Designing a minibinder for heat shock factor 2-binding protein

The target is heat shock factor 2-binding protein: MESFVKSLDGDVKELDSDENQFVFALAGIVTNVAAIASGREFLVNSSRVLLDTILQLLGDLKPGQCTKLKVLMLMSLYNVSINLKGLKYISESPGFIPLLWWLLSDPDTEVCLHVLRLVQSVVLEPEVFSRLASEVRSSLPLQRMLAMAKSRNPHLRAVAQALLEDLRTLARDA

The starting binder, 66 residues long, is: MRIVVRLRRALSGKVSAVIRLENGDRVFAKVPDDPDLSLEELAAAALREAAREHGIPADDDFEYEL

In silico complex, binder last:
């Protein structure tokens, strides 16, 4: 099934299911390859077009649309970010921080959870975060972060609480 | 394998660690901020926690930094 409703045009219909299946399969392949250390290194060294495509597609999807695909794509980016070169490449993408905050406007808690895990991967890396700290602090959607830290979803609550603590600790040390 | 452990004391009274592996991967761990332990001992404790949780080698041959 699937009508993975194509959020690019916003309408619900049985969109071209071959395109849906291709995009979902691509995201799944990238996630699985990036789960392996040599795989994520390969993606960063040899397949940056795939990473760029995932970043672009995440920016094109609307809040609440294609939730499972968003989660899969965010998981693939997180897996790539385990490798330091992968993290650097992803975080240097134009509009990366605004993209993360926009994705946090999604009503789905699993989307938000995986956005926050990716944010955490950035924040916990001093080499990357030192460059992004001003943008992160000045644009952080604090009210949404505080709401997620009180979420009924225990995984989302835990990640949001840990991230807020990390940001406070890093502000003290700045 | 060359492992670098970067430590940071958190407001919660824990020590956060980013563990960089020679292959370019990163692993995270947190341990209690035990006042009886040196920074090297805290880094070793963080590495042991990461090894238990993520299955990486708990190698005595590592460097640490703040």
């Amino acid at each position: 099934m699937e009508s993975f409703v194509k959020s690019l045009d916003g309408d619900v219909k049985e969109l071209d299911s071959d395109e849906n299946q291709f995009v979902f399969a691509l995201a799944g392949i990238v996630t699985n390859v990036a789960a392996i250390a040599s795989g994520r290194e390969f993606l960063v060294n040899s397949s940056r077009v795939l990473l760029d495509t995932i970043l672009q597609l995440l920016g094109d999807l609307k809040p609440g649309q294609c939730t499972k695909l968003k989660v899969l794509m965010l998981m693939s980016l997180y897996n790539v970010s385990i490798n330091l070169k992968g993290l650097k490449y992803i975080s240097e993408s134009p509009g990366f921080i605004p993209l993360l905050w926009w994705l946090l406007s999604d009503p789905d808690t699993e989307v938000c959870l995986h956005v926050l895990r990716l944010v955490q991967s950035v924040v916990l890396e001093p080499e990357v975060f030192s460059r992004l700290a001003s943008e992160v602090r000045s644009s952080l959607p604090l009210q949404r972060m505080l709401a997620m830290a009180k979420s009924r979803n225990p995984h989302l609550r835990a990640v949001a609480q840990a991230l807020l603590e990390d940001l406070r600790t890093l502000a003290r040390d700045a | 394998m060359r492992i670098v452990v970067r430590l940071r004391r958190a407001l919660s009274g824990k020590v956060s660690a980013v563990i960089r592996l020679e292959n370019g991967d990163r692993v995270f761990a947190k341990v209690p901020d035990d006042p009886d332990l040196s920074l090297e001992e805290l880094a070793a404790a963080a590495l042991r926690e990461a090894a238990r949780e993520h299955g990486i080698p708990a190698d005595d041959d590592f460097e640490y930094e703040l």

All structures and binding outcomes here are computed from models of the binder with its target, not measured.

If Ala10Ser, Ser12Ala, Arg26Tyr and Phe28Arg were the only differences from the starting binder, would binding remain the same? Binder Ala10 grazes the target, Ser12 hydrogen-bonds to target Glu165, and Phe28 rests on target Leu124. Binder Arg26 engages target Ser81, Ile82, Leu84, Ser121 and Glu125. No, predicted binding decreases, and the candidate has no reliable placement. Tyrosine cannot reproduce arginine's salt bridge to target Glu125, which may contribute. The starting design remains the parent sequence.

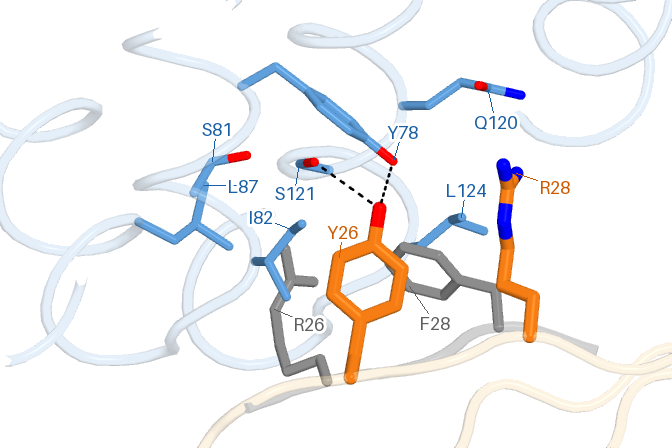
Arg26Tyr and Phe28Arg near target Ser81, Ile82, Ser121 and Leu124, with old side chains gray, new ones orange and target residues blue. Dashes in these pictures mark polar contacts in a single prediction; the text follows the consensus of the predictions, so the two can differ.

Would Arg9His with Gly24Trp make a stronger or a weaker candidate? Both original residues form backbone hydrogen bonds, binder Arg9 with target Arg172 and Gly24 with target Leu84. Much weaker, the prediction suggests, with no convincing complex. Glycine lets backbones approach closely, and tryptophan may be too bulky for that.

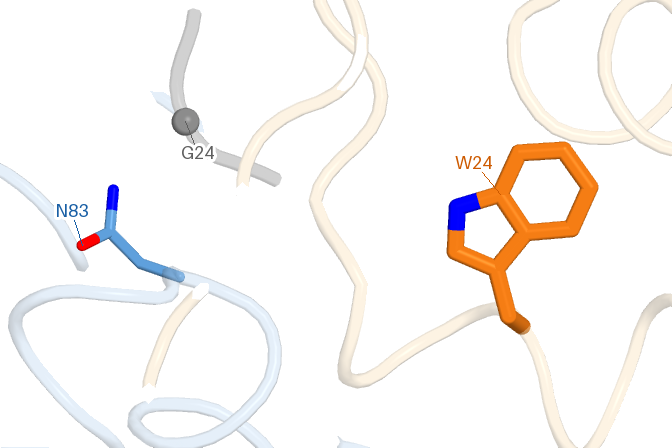
Gly24Trp beside target Asn83.

Is binding preserved, improved or reduced following Gly24Leu and Asp25Pro? Next to binder Gly24 and its backbone bond, Asp25 forms a salt bridge with target Arg40 and lies against target Ile82. Greatly reduced, as modelled, and the binder's position becomes uncertain. Proline removes the charge and constrains the strand, while leucine may crowd it.

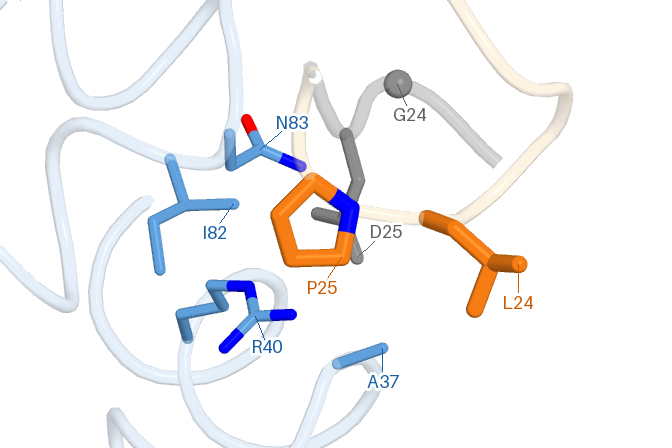
Asp25Pro and Gly24Leu near target Arg40, Ile82 and Asn83.

How do Arg6Met and Phe28His affect recognition of the target? Binder Arg6 leans on target Pro126, and Phe28 on target Leu124. Predicted recognition improves. Methionine and histidine keep the same partners, so the contacts do not explain the gain. Both replacements enter the parent sequence.

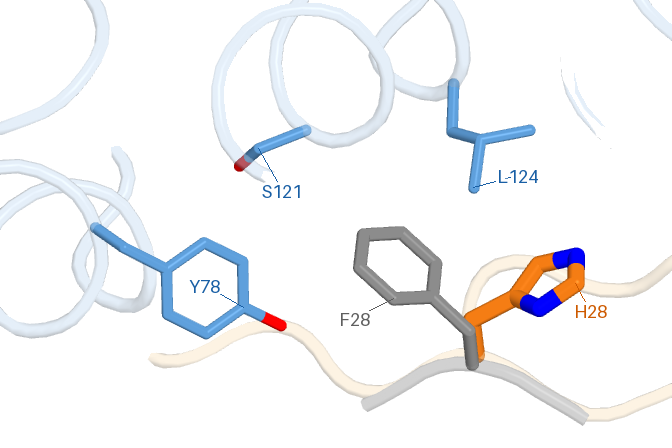
Phe28His near target Tyr78, Ser121 and Leu124.

If Asn23Ser and Asp25Gln were the only differences from the parent sequence, would binding remain the same? Binder Asn23 just brushes target Ala37 and Asn83, while Asp25 pairs with target Arg40. No, predicted binding drops sharply, leaving no dependable arrangement. Glutamine is polar but neutral, so the missing salt bridge is a plausible cause.

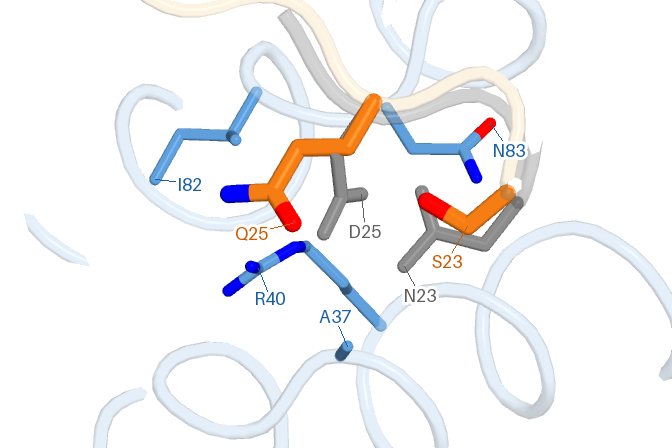
Asp25Gln and Asn23Ser near target Ala37, Arg40 and Asn83.

Would Arg9Phe with Asp25Phe bind more strongly or more weakly? These sit in separate patches, binder Arg9 at target Arg172 and Asp25 at target Arg40 and Ile82. Far more weakly, it is predicted, and the model cannot place the binder with confidence. Again the negative charge facing target Arg40 is gone, and added hydrophobic surface apparently does not compensate.

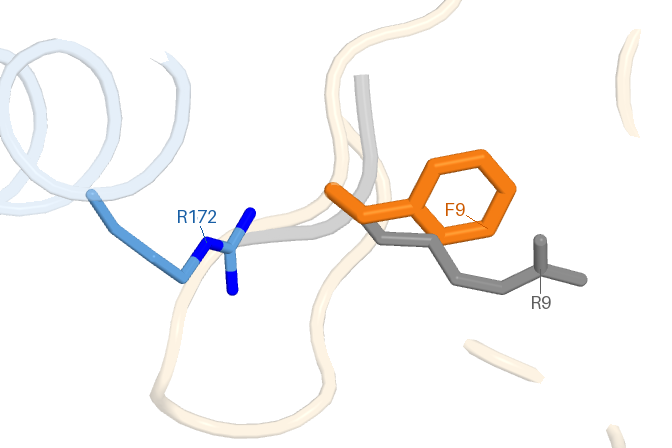
Arg9Phe beside target Arg172.

Is binding preserved, improved or reduced following Arg8Trp, Leu11Arg, Val18Leu and His28Trp? Binder Arg8 touches target Thr169 and Leu170 and pairs with target Asp173. Binder Leu11 nestles against target Arg168, Thr169 and Arg172, while Val18 and His28 meet target Leu124. Predicted binding is greatly reduced, with no settled complex. Every replacement adds bulk, and one puts a positive charge among target arginines, so several causes are possible.

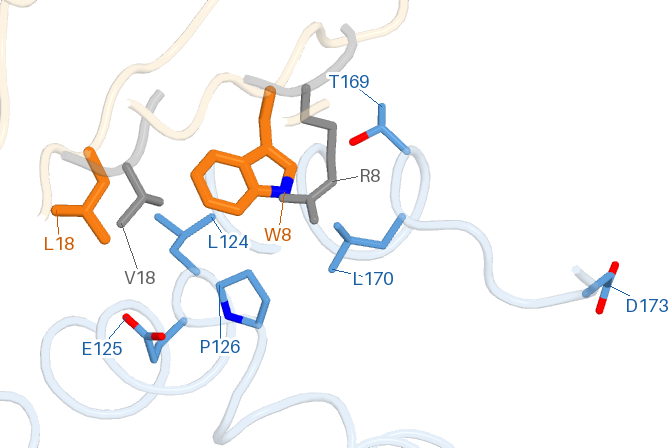
Arg8Trp and Val18Leu near target Leu124, Pro126, Thr169 and Asp173.

What do Ser12Asp and Val15Thr do to recognition? Binder Ser12 hydrogen-bonds to target Glu165 through both backbone and side chain, whereas Val15 has no stable partner. Recognition suffers in the prediction. The new aspartate lies near target Glu165, and the like charges probably repel. Nearby contacts shift: binder Arg8 moves from target Thr169 toward Val123 and Pro126, and binder Arg9 loses its bond to target Arg172.

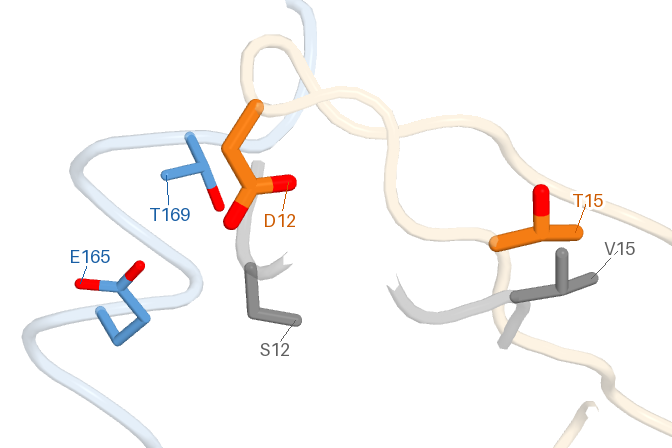
Ser12Asp and Val15Thr, shown with target Glu165 and Thr169.

If only Val18Leu and Arg20Tyr were introduced, would binding remain the same? Binder Val18 touches target Leu124, and Arg20 forms salt bridges with target Glu125 and Glu127. No, it is predicted to increase. Leucine now reaches target Glu125, while tyrosine lies against target Leu84 and Glu125 and hydrogen-bonds to the latter. A ring with a hydroxyl seems to suit this partly greasy, partly charged surface, though leucine may share the credit. Both join the parent sequence.

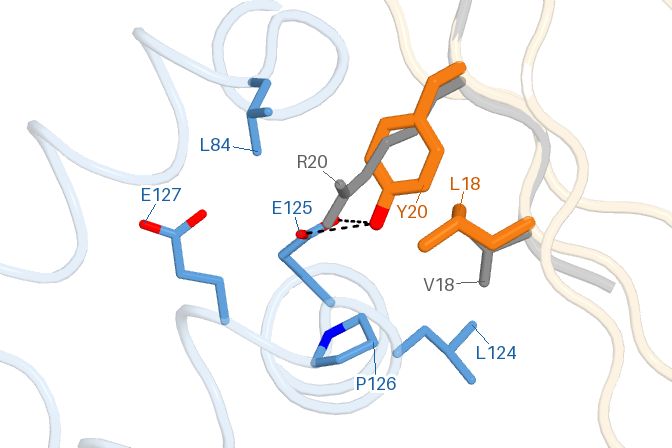
Arg20Tyr and Val18Leu near target Leu84, Leu124, Glu125 and Glu127.

Would Val5Ala with Leu11Arg make a stronger or a weaker candidate? Binder Val5 makes no lasting target contact, while Leu11 packs against target Arg168, Thr169 and Arg172 and bonds to Thr169 through its backbone. Much weaker, by prediction. The new arginine sits close to target Arg172, and binder Arg9, Ser12 and Lys30 lose polar contacts. Charge repulsion likely unsettles the whole patch.

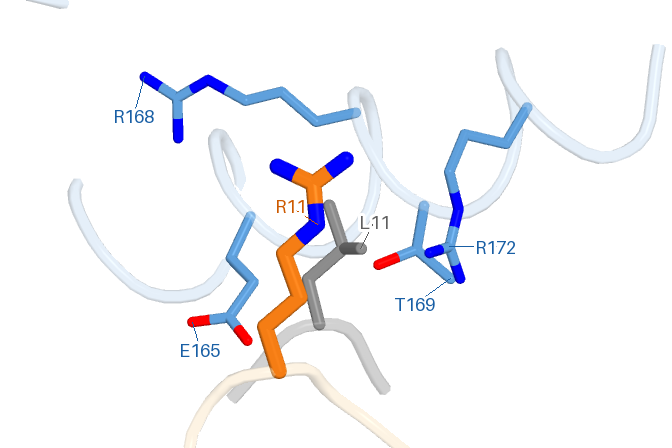
Leu11Arg near target Glu165, Arg168, Thr169 and Arg172.

Is binding preserved, improved or reduced following Arg8His and Lys30Thr? Binder Arg8 rests on target Thr169 and Leu170, with a salt bridge to Asp173, and binder Lys30 pairs with target Glu165. Reduced, in the model. Histidine hydrogen-bonds to target Thr169 and Asp173, but threonine finds no partner, and binder Arg9 and Leu11 lose their backbone bonds. Long, positive side chains may suit this acid-bearing helix better.

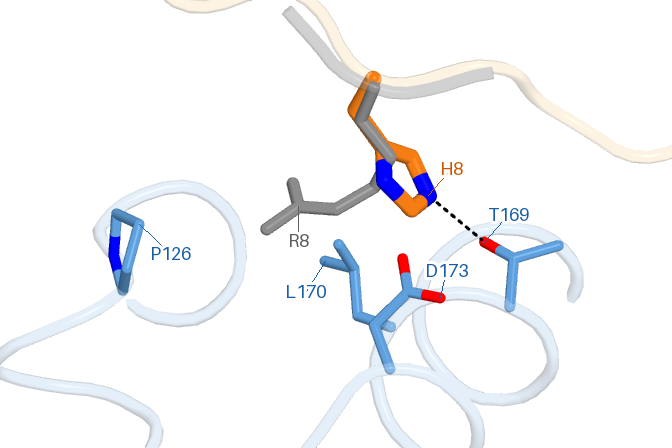
Arg8His near target Thr169, Leu170 and Asp173.

How do Met1Gly and Val5Ile affect recognition? Neither original binder residue touches the target consistently. Predicted recognition improves, although the new residues also stay clear of it. Binder Ser12 gains packing against target Glu165, but the contacts offer little explanation; an effect within the binder's own fold is possible. Both are carried forward.

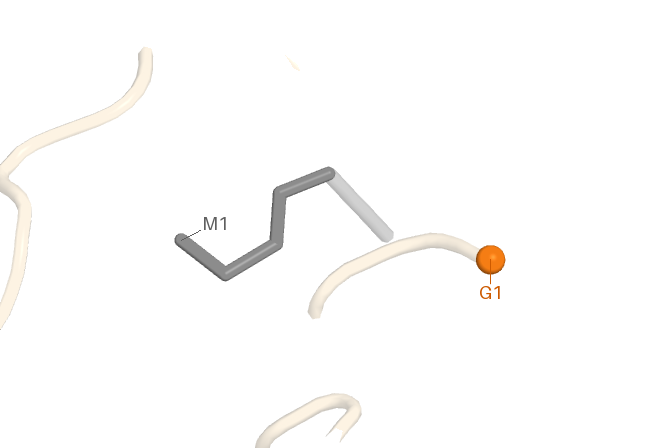
Met1Gly, with no target residue near enough to draw.

If Arg8Leu, Ser12Lys, Tyr20Trp and Gly24His were the only differences from the parent sequence, would binding remain the same? Binder Arg8 meets target Thr169 and Leu170, Ser12 meets target Glu165, Tyr20 meets target Leu84 and Glu125, and Gly24 bonds to target Leu84. No, predicted binding falls steeply, with no trustworthy placement. Filling the glycine position is again a suspect, but these replacements disturb both patches at once.

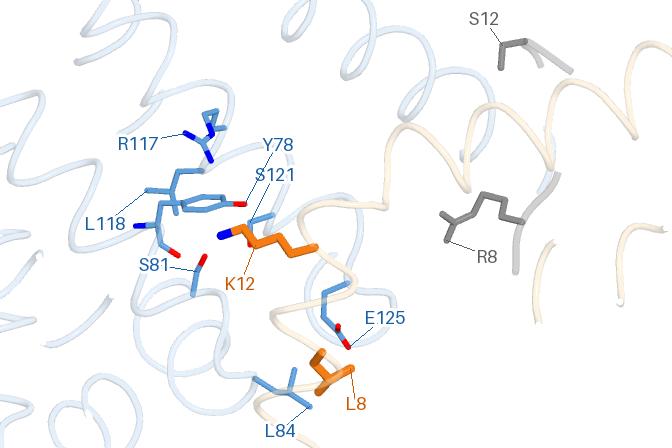
Arg8Leu and Ser12Lys, shown with target Tyr78, Ser81, Leu84, Ser121 and Glu125.

Would Ala10Leu with Glu65Val make a stronger or a weaker candidate? Binder Ala10 only skims target Glu165, Thr169 and Arg172, and Glu65 has no steady target partner. Weaker, the model suggests. Leucine packs against target Glu165 and Thr169, and valine gains no contact, while binder Arg9 and Leu11 lose their backbone bonds. Those losses may outweigh the new packing, but it is unclear which replacement causes them.

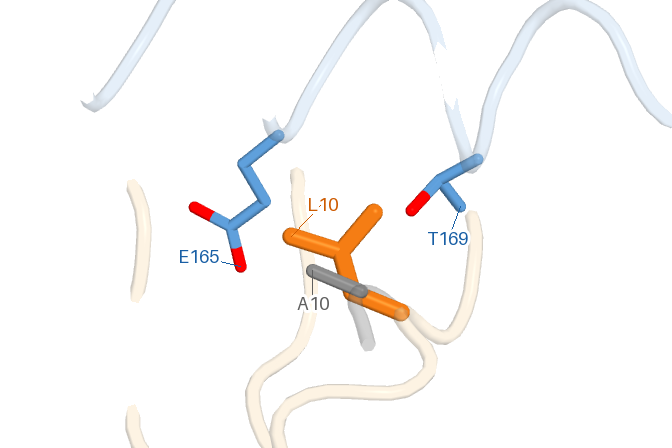
Ala10Leu beside target Glu165 and Thr169.

Is binding preserved, improved or reduced following Arg9Ile and Leu11Ile? The backbone of binder Arg9 bonds to target Arg172, and Leu11 lies against target Arg168, Thr169 and Arg172. Greatly reduced, as computed. Neither isoleucine holds a target contact, and binder Ser12 lets go of target Glu165. Isoleucine branches next to the backbone, so shape may matter here as well as hydrophobicity.

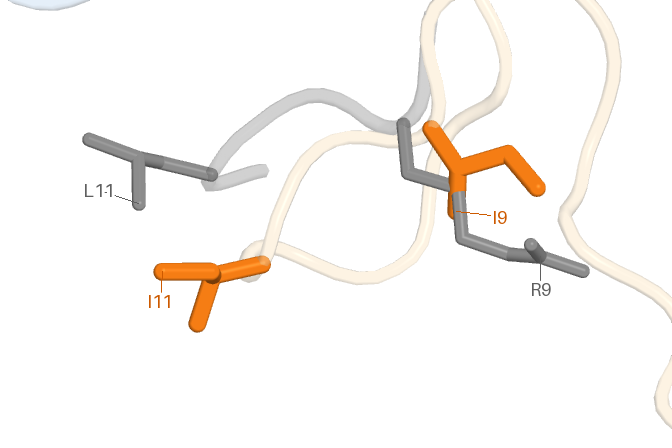
Leu11Ile and Arg9Ile, with no target residue near enough to draw.

What do Leu11Arg, Asp25Pro, Arg26Gln and Lys30Arg do to recognition? Binder Leu11 sits by target Arg168 and Arg172. Binder Asp25, Arg26 and Lys30 form salt bridges with target Arg40, Glu125 and Asp166, respectively. Predicted recognition suffers badly, and no clear complex emerges. Removing charges at binder positions 25 and 26 while restoring a possible repulsion at 11 probably weakens both patches.

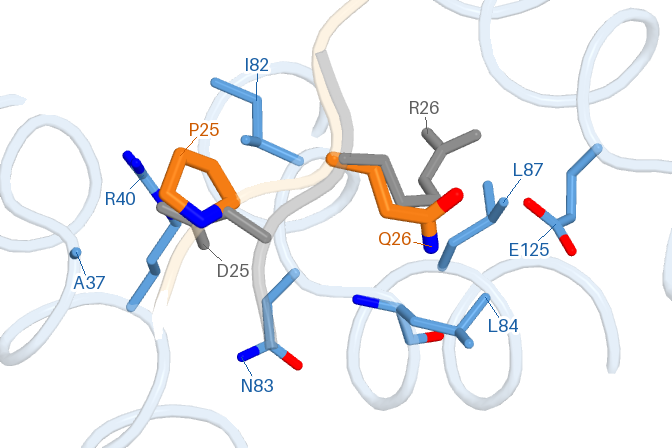
Arg26Gln and Asp25Pro near target Arg40, Ile82, Leu84 and Glu125.

If Met6Arg, Ala10Leu, Ala58Gly and Asp60Gly were the only differences from the parent sequence, would binding remain the same? Binder Met6 touches target Pro126, Ala10 skims the helix around target Thr169, and the loop residues Ala58 and Asp60 make no regular target contact. No, predicted binding increases, and all four are kept. Arginine still rests on target Pro126, and leucine packs against target Glu165 and Thr169, this time with the neighbouring backbone bonds intact. Binder Ser12 loses some packing, and Lys30 pairs with target Glu165 instead of Asp166. Since Ala10Leu also appears in a weaker candidate, its value seems to depend on the accompanying replacements.

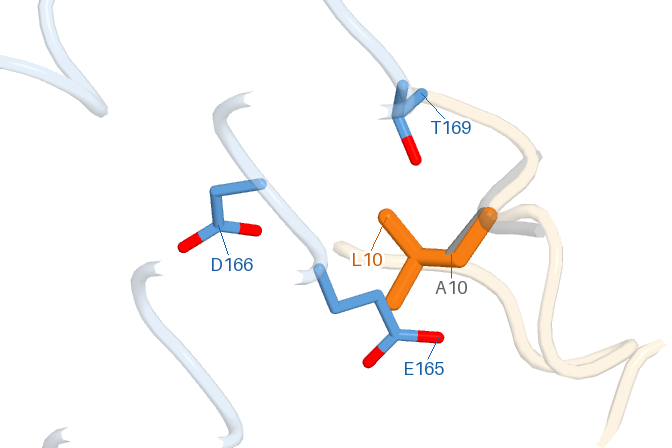
Ala10Leu near target Glu165, Asp166 and Thr169.

This candidate is the best overall, with a confidently modelled interface and far better predicted binding than the start. It carries Met1Gly, Val5Ile, Ala10Leu, Val18Leu, Arg20Tyr, Phe28His, Ala58Gly and Asp60Gly: GRIVIRLRRLLSGKVSALIYLENGDRVHAKVPDDPDLSLEELAAAALREAAREHGIPGDGDFEYEL

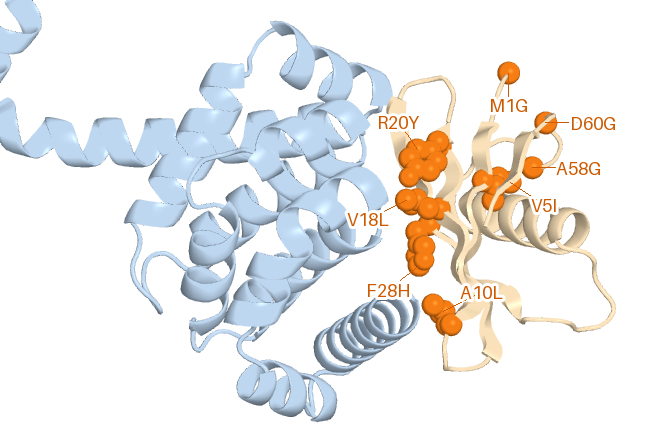
The whole final complex, with the target pale blue, the binder pale orange and side chains that differ from the start as orange spheres.

The predictions favor a binder that holds two patches, although no replacement is tested alone. At the first, they favor Gly24 for a close backbone bond to target Leu84, negative Asp25 opposite target Arg40, and long, positive Arg26 reaching target Ser81, Ser121 and Glu125. Alongside, binder Tyr20 and Leu18 cover target Leu84 and Glu125, His28 rests on target Leu124, and arginine or methionine at position 6 meets target Pro126.

At the second patch, the target helix from Glu165 to Asp173, they favor Leu11 for packing, Arg9 with its backbone bond, small, neutral Ser12 for hydrogen bonding, and positive Arg8 and Lys30. Leucine at binder position 10 can add packing, provided the neighbouring backbone bonds survive. The changes the predictions disfavor in the binder are bulk at position 24, loss of charge at 25 or 26, arginine or isoleucine at 11, and a negative charge at 12.